The target is UPF0147 protein Ta0600: MVRVDQNLFNEVMYLLDELSQDITVPKNVRKVAQDSKAKLSQENESLDLRCATVLSMLDEMANDPNVPAHGRTDLYTIISKLEALSKS

The starting binder is a nanobody (VHH): AVQLQASGGGFVQPGGSLRLSCAASGPTAGLDAVGWFRQAPGKEREFVSAINVFEDSTYYADSVKGRFTISRDNSKNTVYLQMNSLRAEDTATYYCARLRRFGADNYRNEAEYSVWGQGTQVTVSS

Predicted structure:
């Protein structure tokens, strides 16, 4: 396995944690952020698989029309960094 | 939810030093971007210092530059505020909070922070 970019991984986890606690977004956005943190923490799976699963989860949420604009922006920011993490 | 705990306050004479600590009470994530604020009796809470490890940046209010140093101990997930050359005007309750990475274009604005901790009292008197 290629060495994980620990700073980028920590940043993704930080952003997911912030989103999971952001009361200005709907509960389902907060829940997907928390579930994404849990999935990325499953060290018994390869980083590639964990990232692919979380990217799918976040992309589905970002396409939900009920997500407010700032929440959608937050989701895309995390998706972008997660894509960078999966290629590192 | 993550809770922050500020500690290390106390009584000190003018010119003395204290080191405050900010630690998370929950999971290990989340102290990579932290700010310190303080509030003296009868005054508004004011910005003191901030660190953002992801951007390798530290920030200070003009009133504390050169006297206070913010740092992070990555092995203990703890942020420190080293306060030197303390003056009576530094007397306040000091709070730490996490900086929202998403909204952190003005690190001095307390609205850019989430997850506030309980404060620790610093009293500087002769």
């Amino acid at each position: 396995m290629v060495r994980v970019d620990q700073n980028l991984f920590n940043e993704v986890m930080y952003l997911l944690d912030e989103l999971s606690q952001d009361i200005t977004v709907p509960k389902n956005v907060r829940k997907v952020a928390q579930d994404s943190k849990a999935k990325l923490s499953q060290e018994n799976e390869s980083l590639d698989l964990r990232c692919a699963t979380v990217l799918s989860m976040l992309d589905e949420m970002a396409n939900d029309p009920n997500v407010p604009a700032h929440g959608r922006t937050d989701l895309y920011t995390i998706i972008s960094k997660l894509e960078a993490l999966s290629k590192s | 939810a993550v809770q922050l705990q500020a500690s290390g306050g106390g009584f000190v004479q003018p010119g003395g030093s204290l080191r405050l600590s900010c630690a998370a009470s929950g999971p290990t994530a989340g102290l990579d971007a932290v700010g310190w604020f303080r509030q003296a009796p009868g005054k508004e809470r004011e910005f003191v210092s901030a660190i953002n490890v992801f951007e390798d940046s530290t920030y200070y209010a003009d009133s504390v530059k050169g006297r206070f140093t913010i740092s992070r101990d990555n092995s203990k997930n703890t942020v420190y505020l080293q306060m030197n050359s303390l003056r009576a005007e530094d007397t306040a309750t000091y709070y730490c909070a996490r900086l929202r990475r998403f909204g952190a274009d003005n690190y001095r604005n307390e609205a850019e922070y989430s997850v506030w901790g309980q404060g620790t009292q610093v009293t500087v008197s002769s």

The site is a helical surface around target Y14, L15, D17 and E18. At the start, binder A33 and L99 make backbone hydrogen bonds to target Y14, while binder A33, F54 and R98 pack against it. Numbering is sequential along each chain, with no antibody scheme. All structures and outcomes here come from computational prediction, not measurement.

Variant 1. What does S114T, in the binder's CDR3, do?

Result: Predicted binding is far weaker. Serine hydrogen-bonds to target E18, whereas the threonine variant cannot be placed with confidence. Threonine keeps the hydroxyl, so this contact alone does not explain the loss.

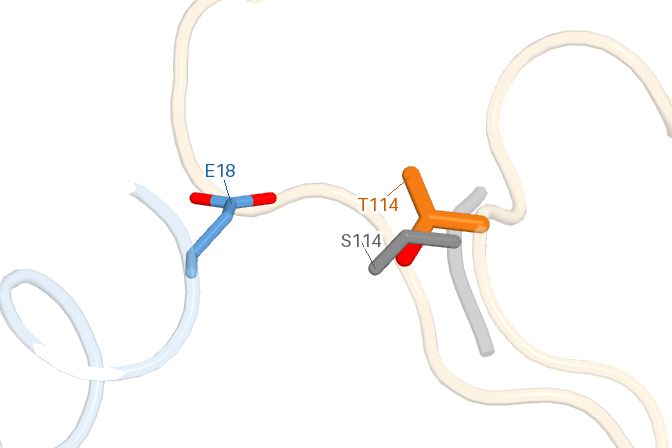
S114T beside target E18, with the old side chain gray, the new one orange and target residues blue. Dashes in these pictures mark polar contacts in a single prediction; the description keeps to bonds found in a majority of the models.

Variant 2. How does R98W, also in CDR3, fare?

Result: It scores far below the starting design. Arginine packs against target Y14 and E18 and forms salt bridges with D17 and E18. With tryptophan, no reliable pose emerges, plausibly because a bulky neutral ring cannot pair with those acids.

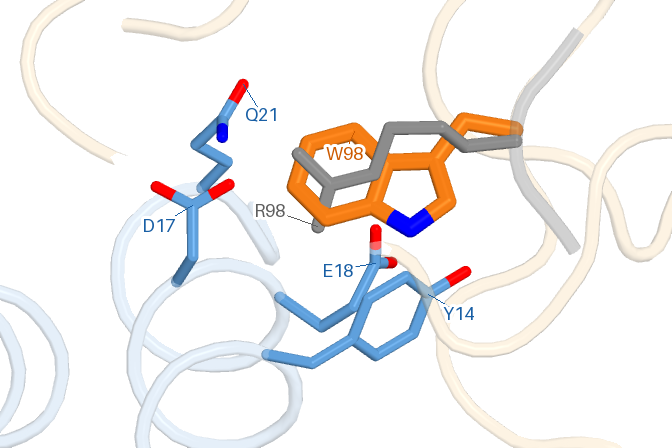
R98W overlaid on the earlier pose, with target Y14, D17, E18 and Q21.

Variant 3. What if D32N in CDR1 joins R98H and L99Q in CDR3?

Result: The trio comes out far behind in the prediction. Beforehand, binder D32 grazes target Y14, R98 supplies salt bridges, and the L99 backbone bonds to Y14. Afterward, the docking is uncertain. Losing arginine's charge may matter, but no replacement is isolated.

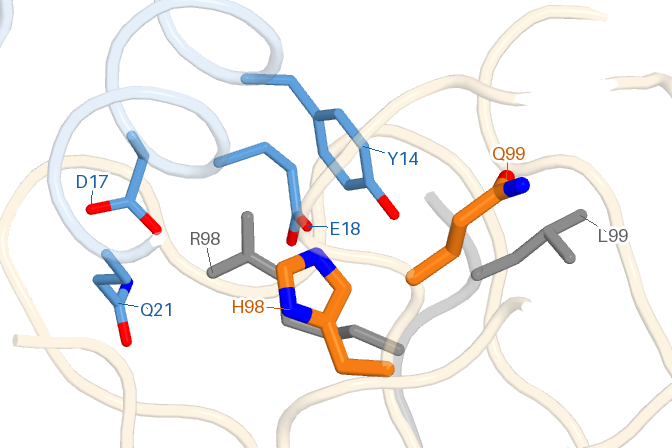
R98H and L99Q overlaid on the earlier pose, with target Y14, D17, E18 and Q21.

Variant 4. What follows from R100H in CDR3?

Result: It is predicted to destabilize the complex severely. Arginine only brushes target E18, yet histidine leaves no dependable pose. So slight a contact explains little, though longer-range attraction to the acidic site may contribute.

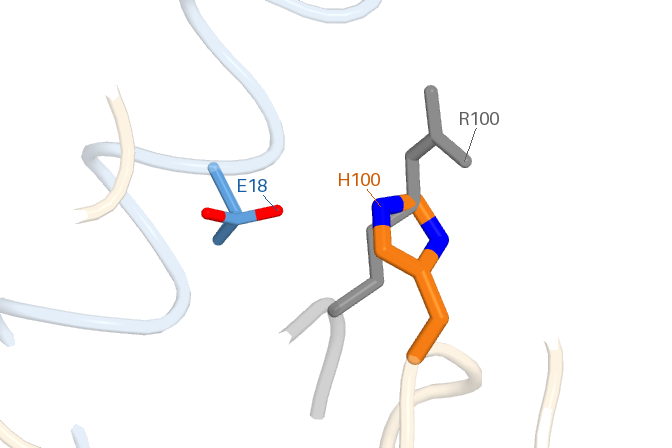
R100H beside target E18.

Variant 5. How does F54Q in CDR2 compare?

Result: Predicted binding is much weaker. Phenylalanine lies against target N10, E11 and Y14, while with glutamine the binder's placement is unclear. A flexible polar amide probably cannot replace the ring's broad packing surface.

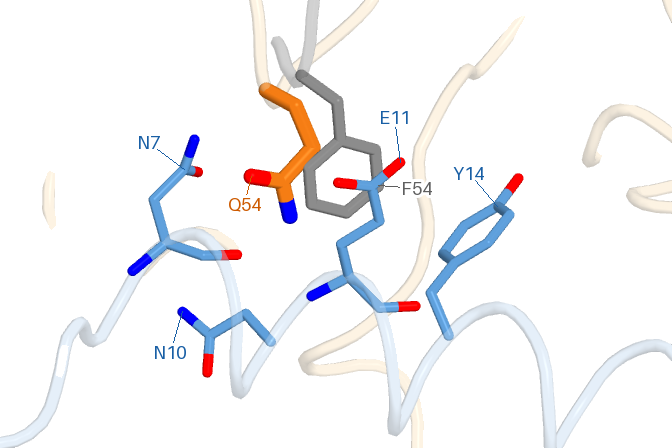
F54Q overlaid on the earlier pose, with target N7, N10, E11 and Y14.

Variant 6. What happens with R98S in CDR3?

Result: It scores far below the starting design, which remains the current lead. Serine lacks arginine's reach toward target Y14, D17 and E18, and yields no trustworthy pose. Small and large neutral replacements both lose, suggesting that arginine's charge and shape matter more than bulk.

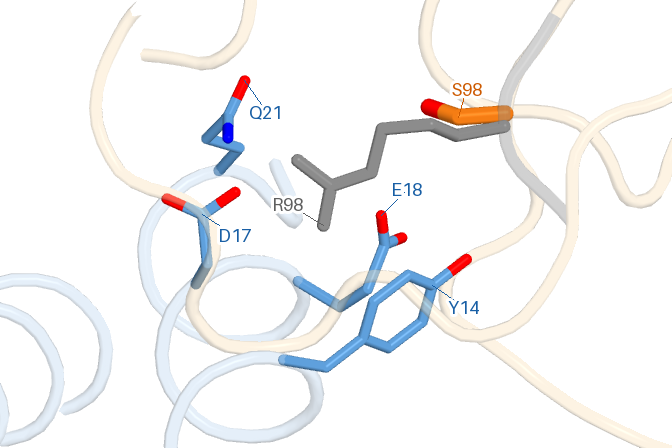
R98S overlaid on the earlier pose, with target Y14, D17, E18 and Q21.

Variant 7. What does R101L in CDR3 do?

Result: Predicted binding is stronger, and this becomes the current lead. Arginine has no consistent target contact, whereas leucine packs against target Y14 and L15 and makes a backbone hydrogen bond to E18. A nonpolar side chain seems to suit this aromatic and aliphatic patch. Elsewhere, binder R98 gains a hydrogen bond to Y14 but loses its E18 salt bridge, and binder S114 loses its bond to E18.

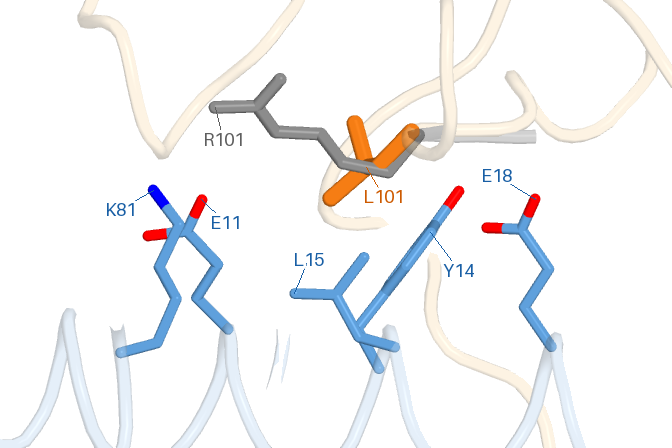
R101L with target E11, Y14, L15, E18 and K81.

Variant 8. With L101 carried forward, how does F102Y in CDR3 fare?

Result: The prediction puts it far behind. In the current lead, phenylalanine nestles among target L15, E18, L19, D74, T77 and I78. Tyrosine hydrogen-bonds to the L15 backbone but packs against only L15 and D74. The pose shifts, breaking the hydrogen bonds from binder R98 to target Y14 and binder L101 to target E18. Accommodating the hydroxyl apparently costs more than its bond repays.

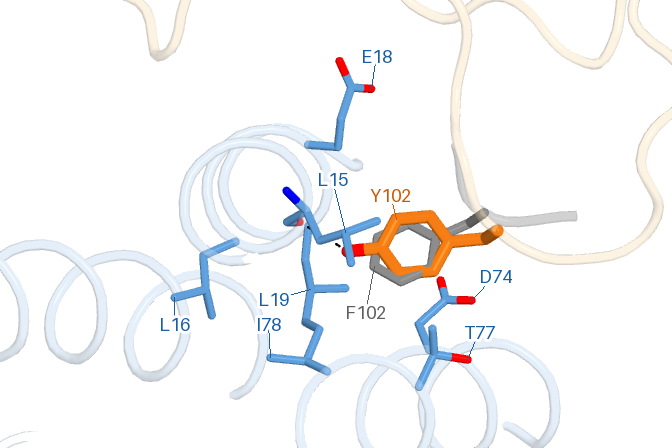
F102Y with target L15, L16, E18, L19, D74, T77 and I78.

Variant 9. What if P27F and D32P in CDR1 accompany F102L in CDR3?

Result: The combination scores above the current lead, and all three replacements carry forward. Binder position 27 goes from no lasting contact to grazing target K37, and proline packs against target Y14 as aspartate does. Leucine keeps phenylalanine's packing partners and adds a backbone hydrogen bond to target E18. Its smaller side chain may seat the loop better, but the credit cannot be divided.

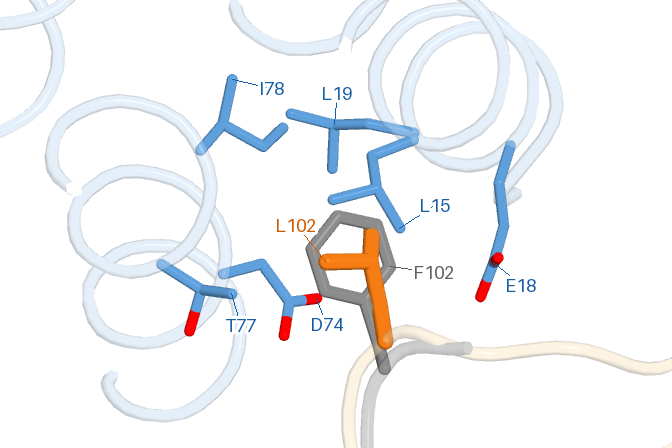
F102L with target L15, E18, L19, D74, T77 and I78.

Variant 10. How does L102Y in CDR3 compare?

Result: Predicted binding is far weaker. Leucine occupies the pocket around target L15, L19 and I78, while tyrosine gives no credible pose. Since tyrosine also loses to phenylalanine, its hydroxyl is the likely problem.

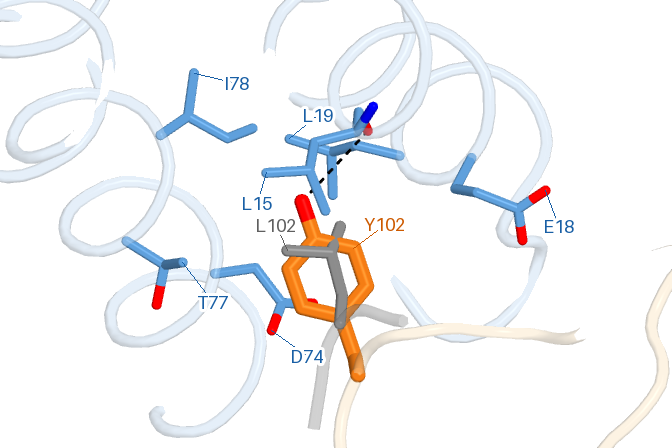
L102Y with target L15, E18, L19, D74, T77 and I78.

Variant 11. What follows from L99T in CDR3?

Result: It is predicted to destabilize the complex greatly. Leucine bonds to target Y14 through its backbone, which threonine could also do, yet the docking becomes uncertain. The contacts do not explain this, although branching near the backbone might reshape the loop.

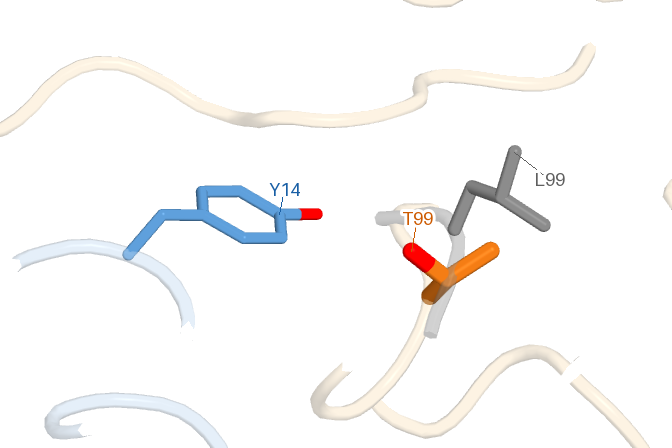
L99T overlaid on the earlier pose, with target Y14.

Variant 12. What happens with L102R in CDR3?

Result: This variant scores far below the current lead. Leucine's packing and backbone bond give way to an unresolved placement. Although acidic target E18 and D74 border the pocket, its nonpolar L15, L19 and I78 probably disfavor a long, charged occupant.

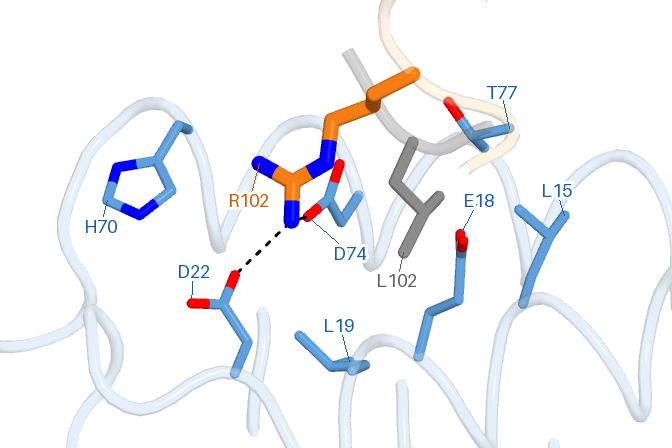
L102R with target L15, E18, L19, D22, H70, D74 and T77.

Variant 13. How do F27L in CDR1, F54I in CDR2 and R98K in CDR3 fare together?

Result: They come out far behind in the prediction, without a reliable pose. In the current lead, F27 grazes target K37, F54 covers target N10, E11 and Y14, and R98 bonds to Y14 and pairs with target D17. Isoleucine lacks a flat ring, and lysine keeps the charge without arginine's hydrogen-bonding geometry. Either could matter, but none of the three is tested alone.

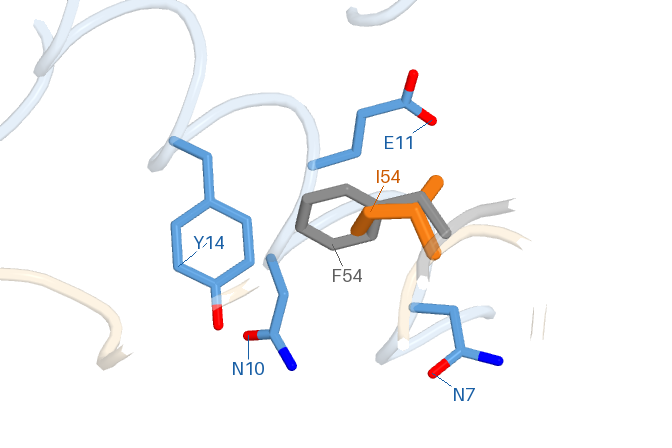
F54I with target N7, N10, E11 and Y14.

Variant 14. What does P32D in CDR1 do?

Result: It is predicted to stabilize the complex, so the current lead regains its starting aspartate. Both residues pack against target Y14, leaving the gain unexplained by contacts. Proline may constrain the loop unfavorably. Variant 9's advantage therefore probably comes from F27, L102 or both.

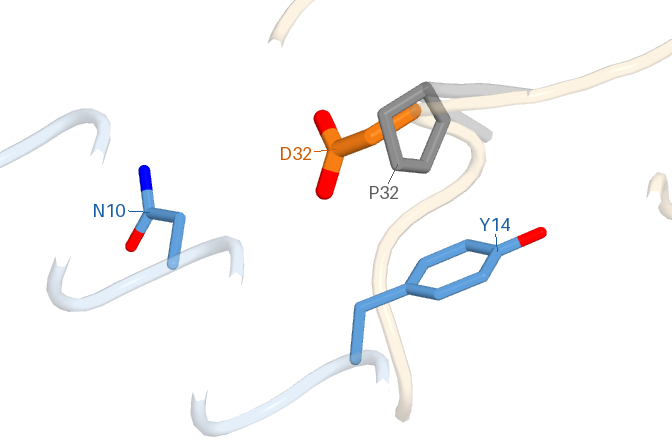
P32D with target N10 and Y14.

Variant 15. How does L101H in CDR3 compare?

Result: Predicted binding is much weaker. Leucine rests against target Y14 and L15 with its backbone bonded to E18, while histidine leaves the pose in doubt. As with the original arginine, a more polar side chain seems less suited to this patch.

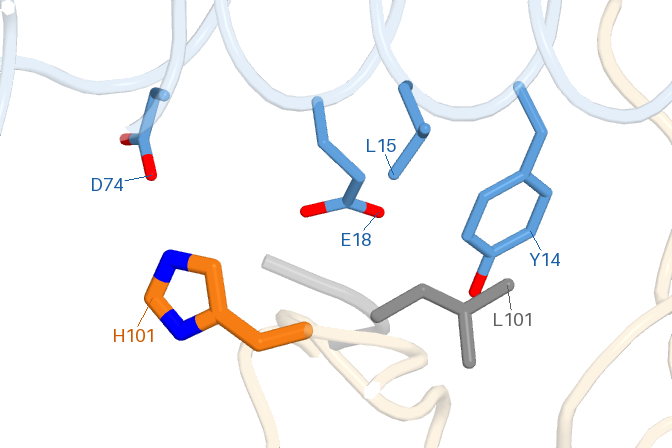
L101H with target Y14, L15, E18 and D74.

Variant 16. What follows from R108Y in CDR3?

Result: It scores about level with the current lead and is not kept. Neither residue consistently touches the target, which probably explains the indifference.

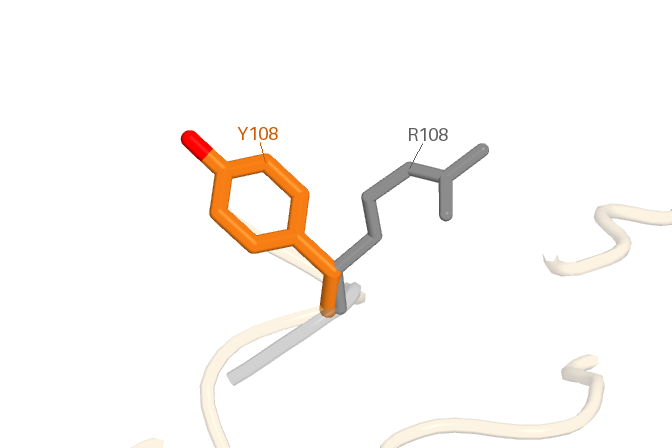
R108Y, with no target residue close enough to draw.

Variant 17. What if A33D in CDR1 joins L101R and L102F in CDR3?

Result: The prediction places this variant far behind, with no dependable pose. In the current lead, A33 packs against target Y14 and bonds to it through the backbone, while both leucines contact target L15 and E18. Reverting the leucines probably sacrifices favorable packing, and aspartate may crowd Y14, but these effects are not separated.

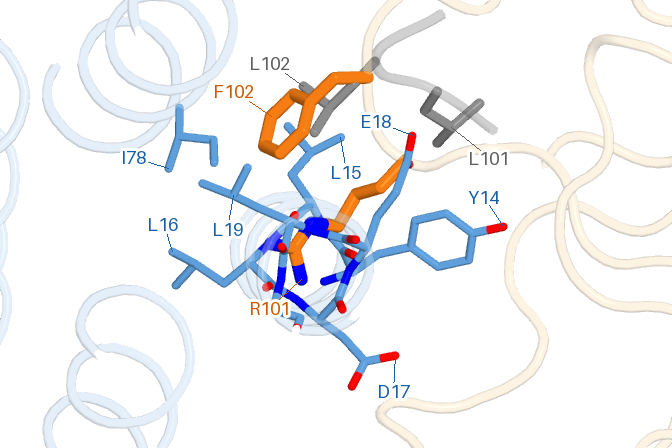
L102F and L101R overlaid on the earlier pose, with target residues including Y14, L15, E18, L19 and I78.

The best design overall is variant 14, which carries P27F, R101L and F102L and scores far above the start, with a confidently predicted interface: AVQLQASGGGFVQPGGSLRLSCAASGFTAGLDAVGWFRQAPGKEREFVSAINVFEDSTYYADSVKGRFTISRDNSKNTVYLQMNSLRAEDTATYYCARLRLLGADNYRNEAEYSVWGQGTQVTVSS

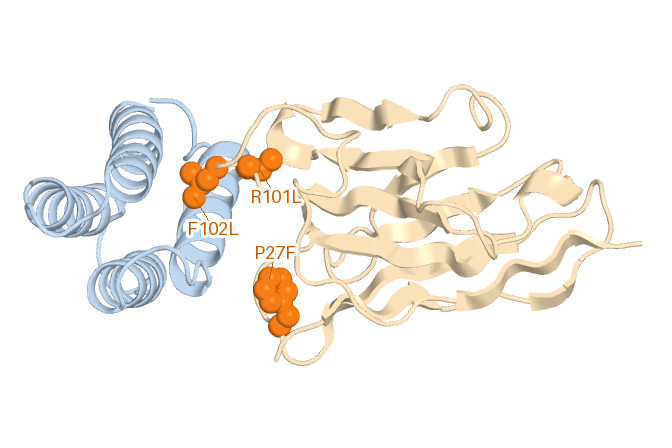
The final complex, with the target pale blue, the binder pale orange and side chains that differ from the start as orange spheres.

The predictions favor a binder that surrounds target Y14. Binder D32, a small A33 and an aromatic F54 pack against it, and the backbones of A33 and L99 hydrogen-bond to it. Arginine is preferred at binder 98, where it engages Y14 and pairs with target D17, and at 100, beside target E18. Leucine suits binder 101, against target Y14 and L15, and 102, in the pocket lined by target L15, L19, D74, T77 and I78. Both leucines bond to E18 through their backbones.

The predictions argue against arginine or histidine at binder 101, tyrosine or arginine at 102, glutamine at 54, and giving up arginine at 98 or 100. They also disfavor threonine at 99 and 114, even though neither side chain carries the final interface.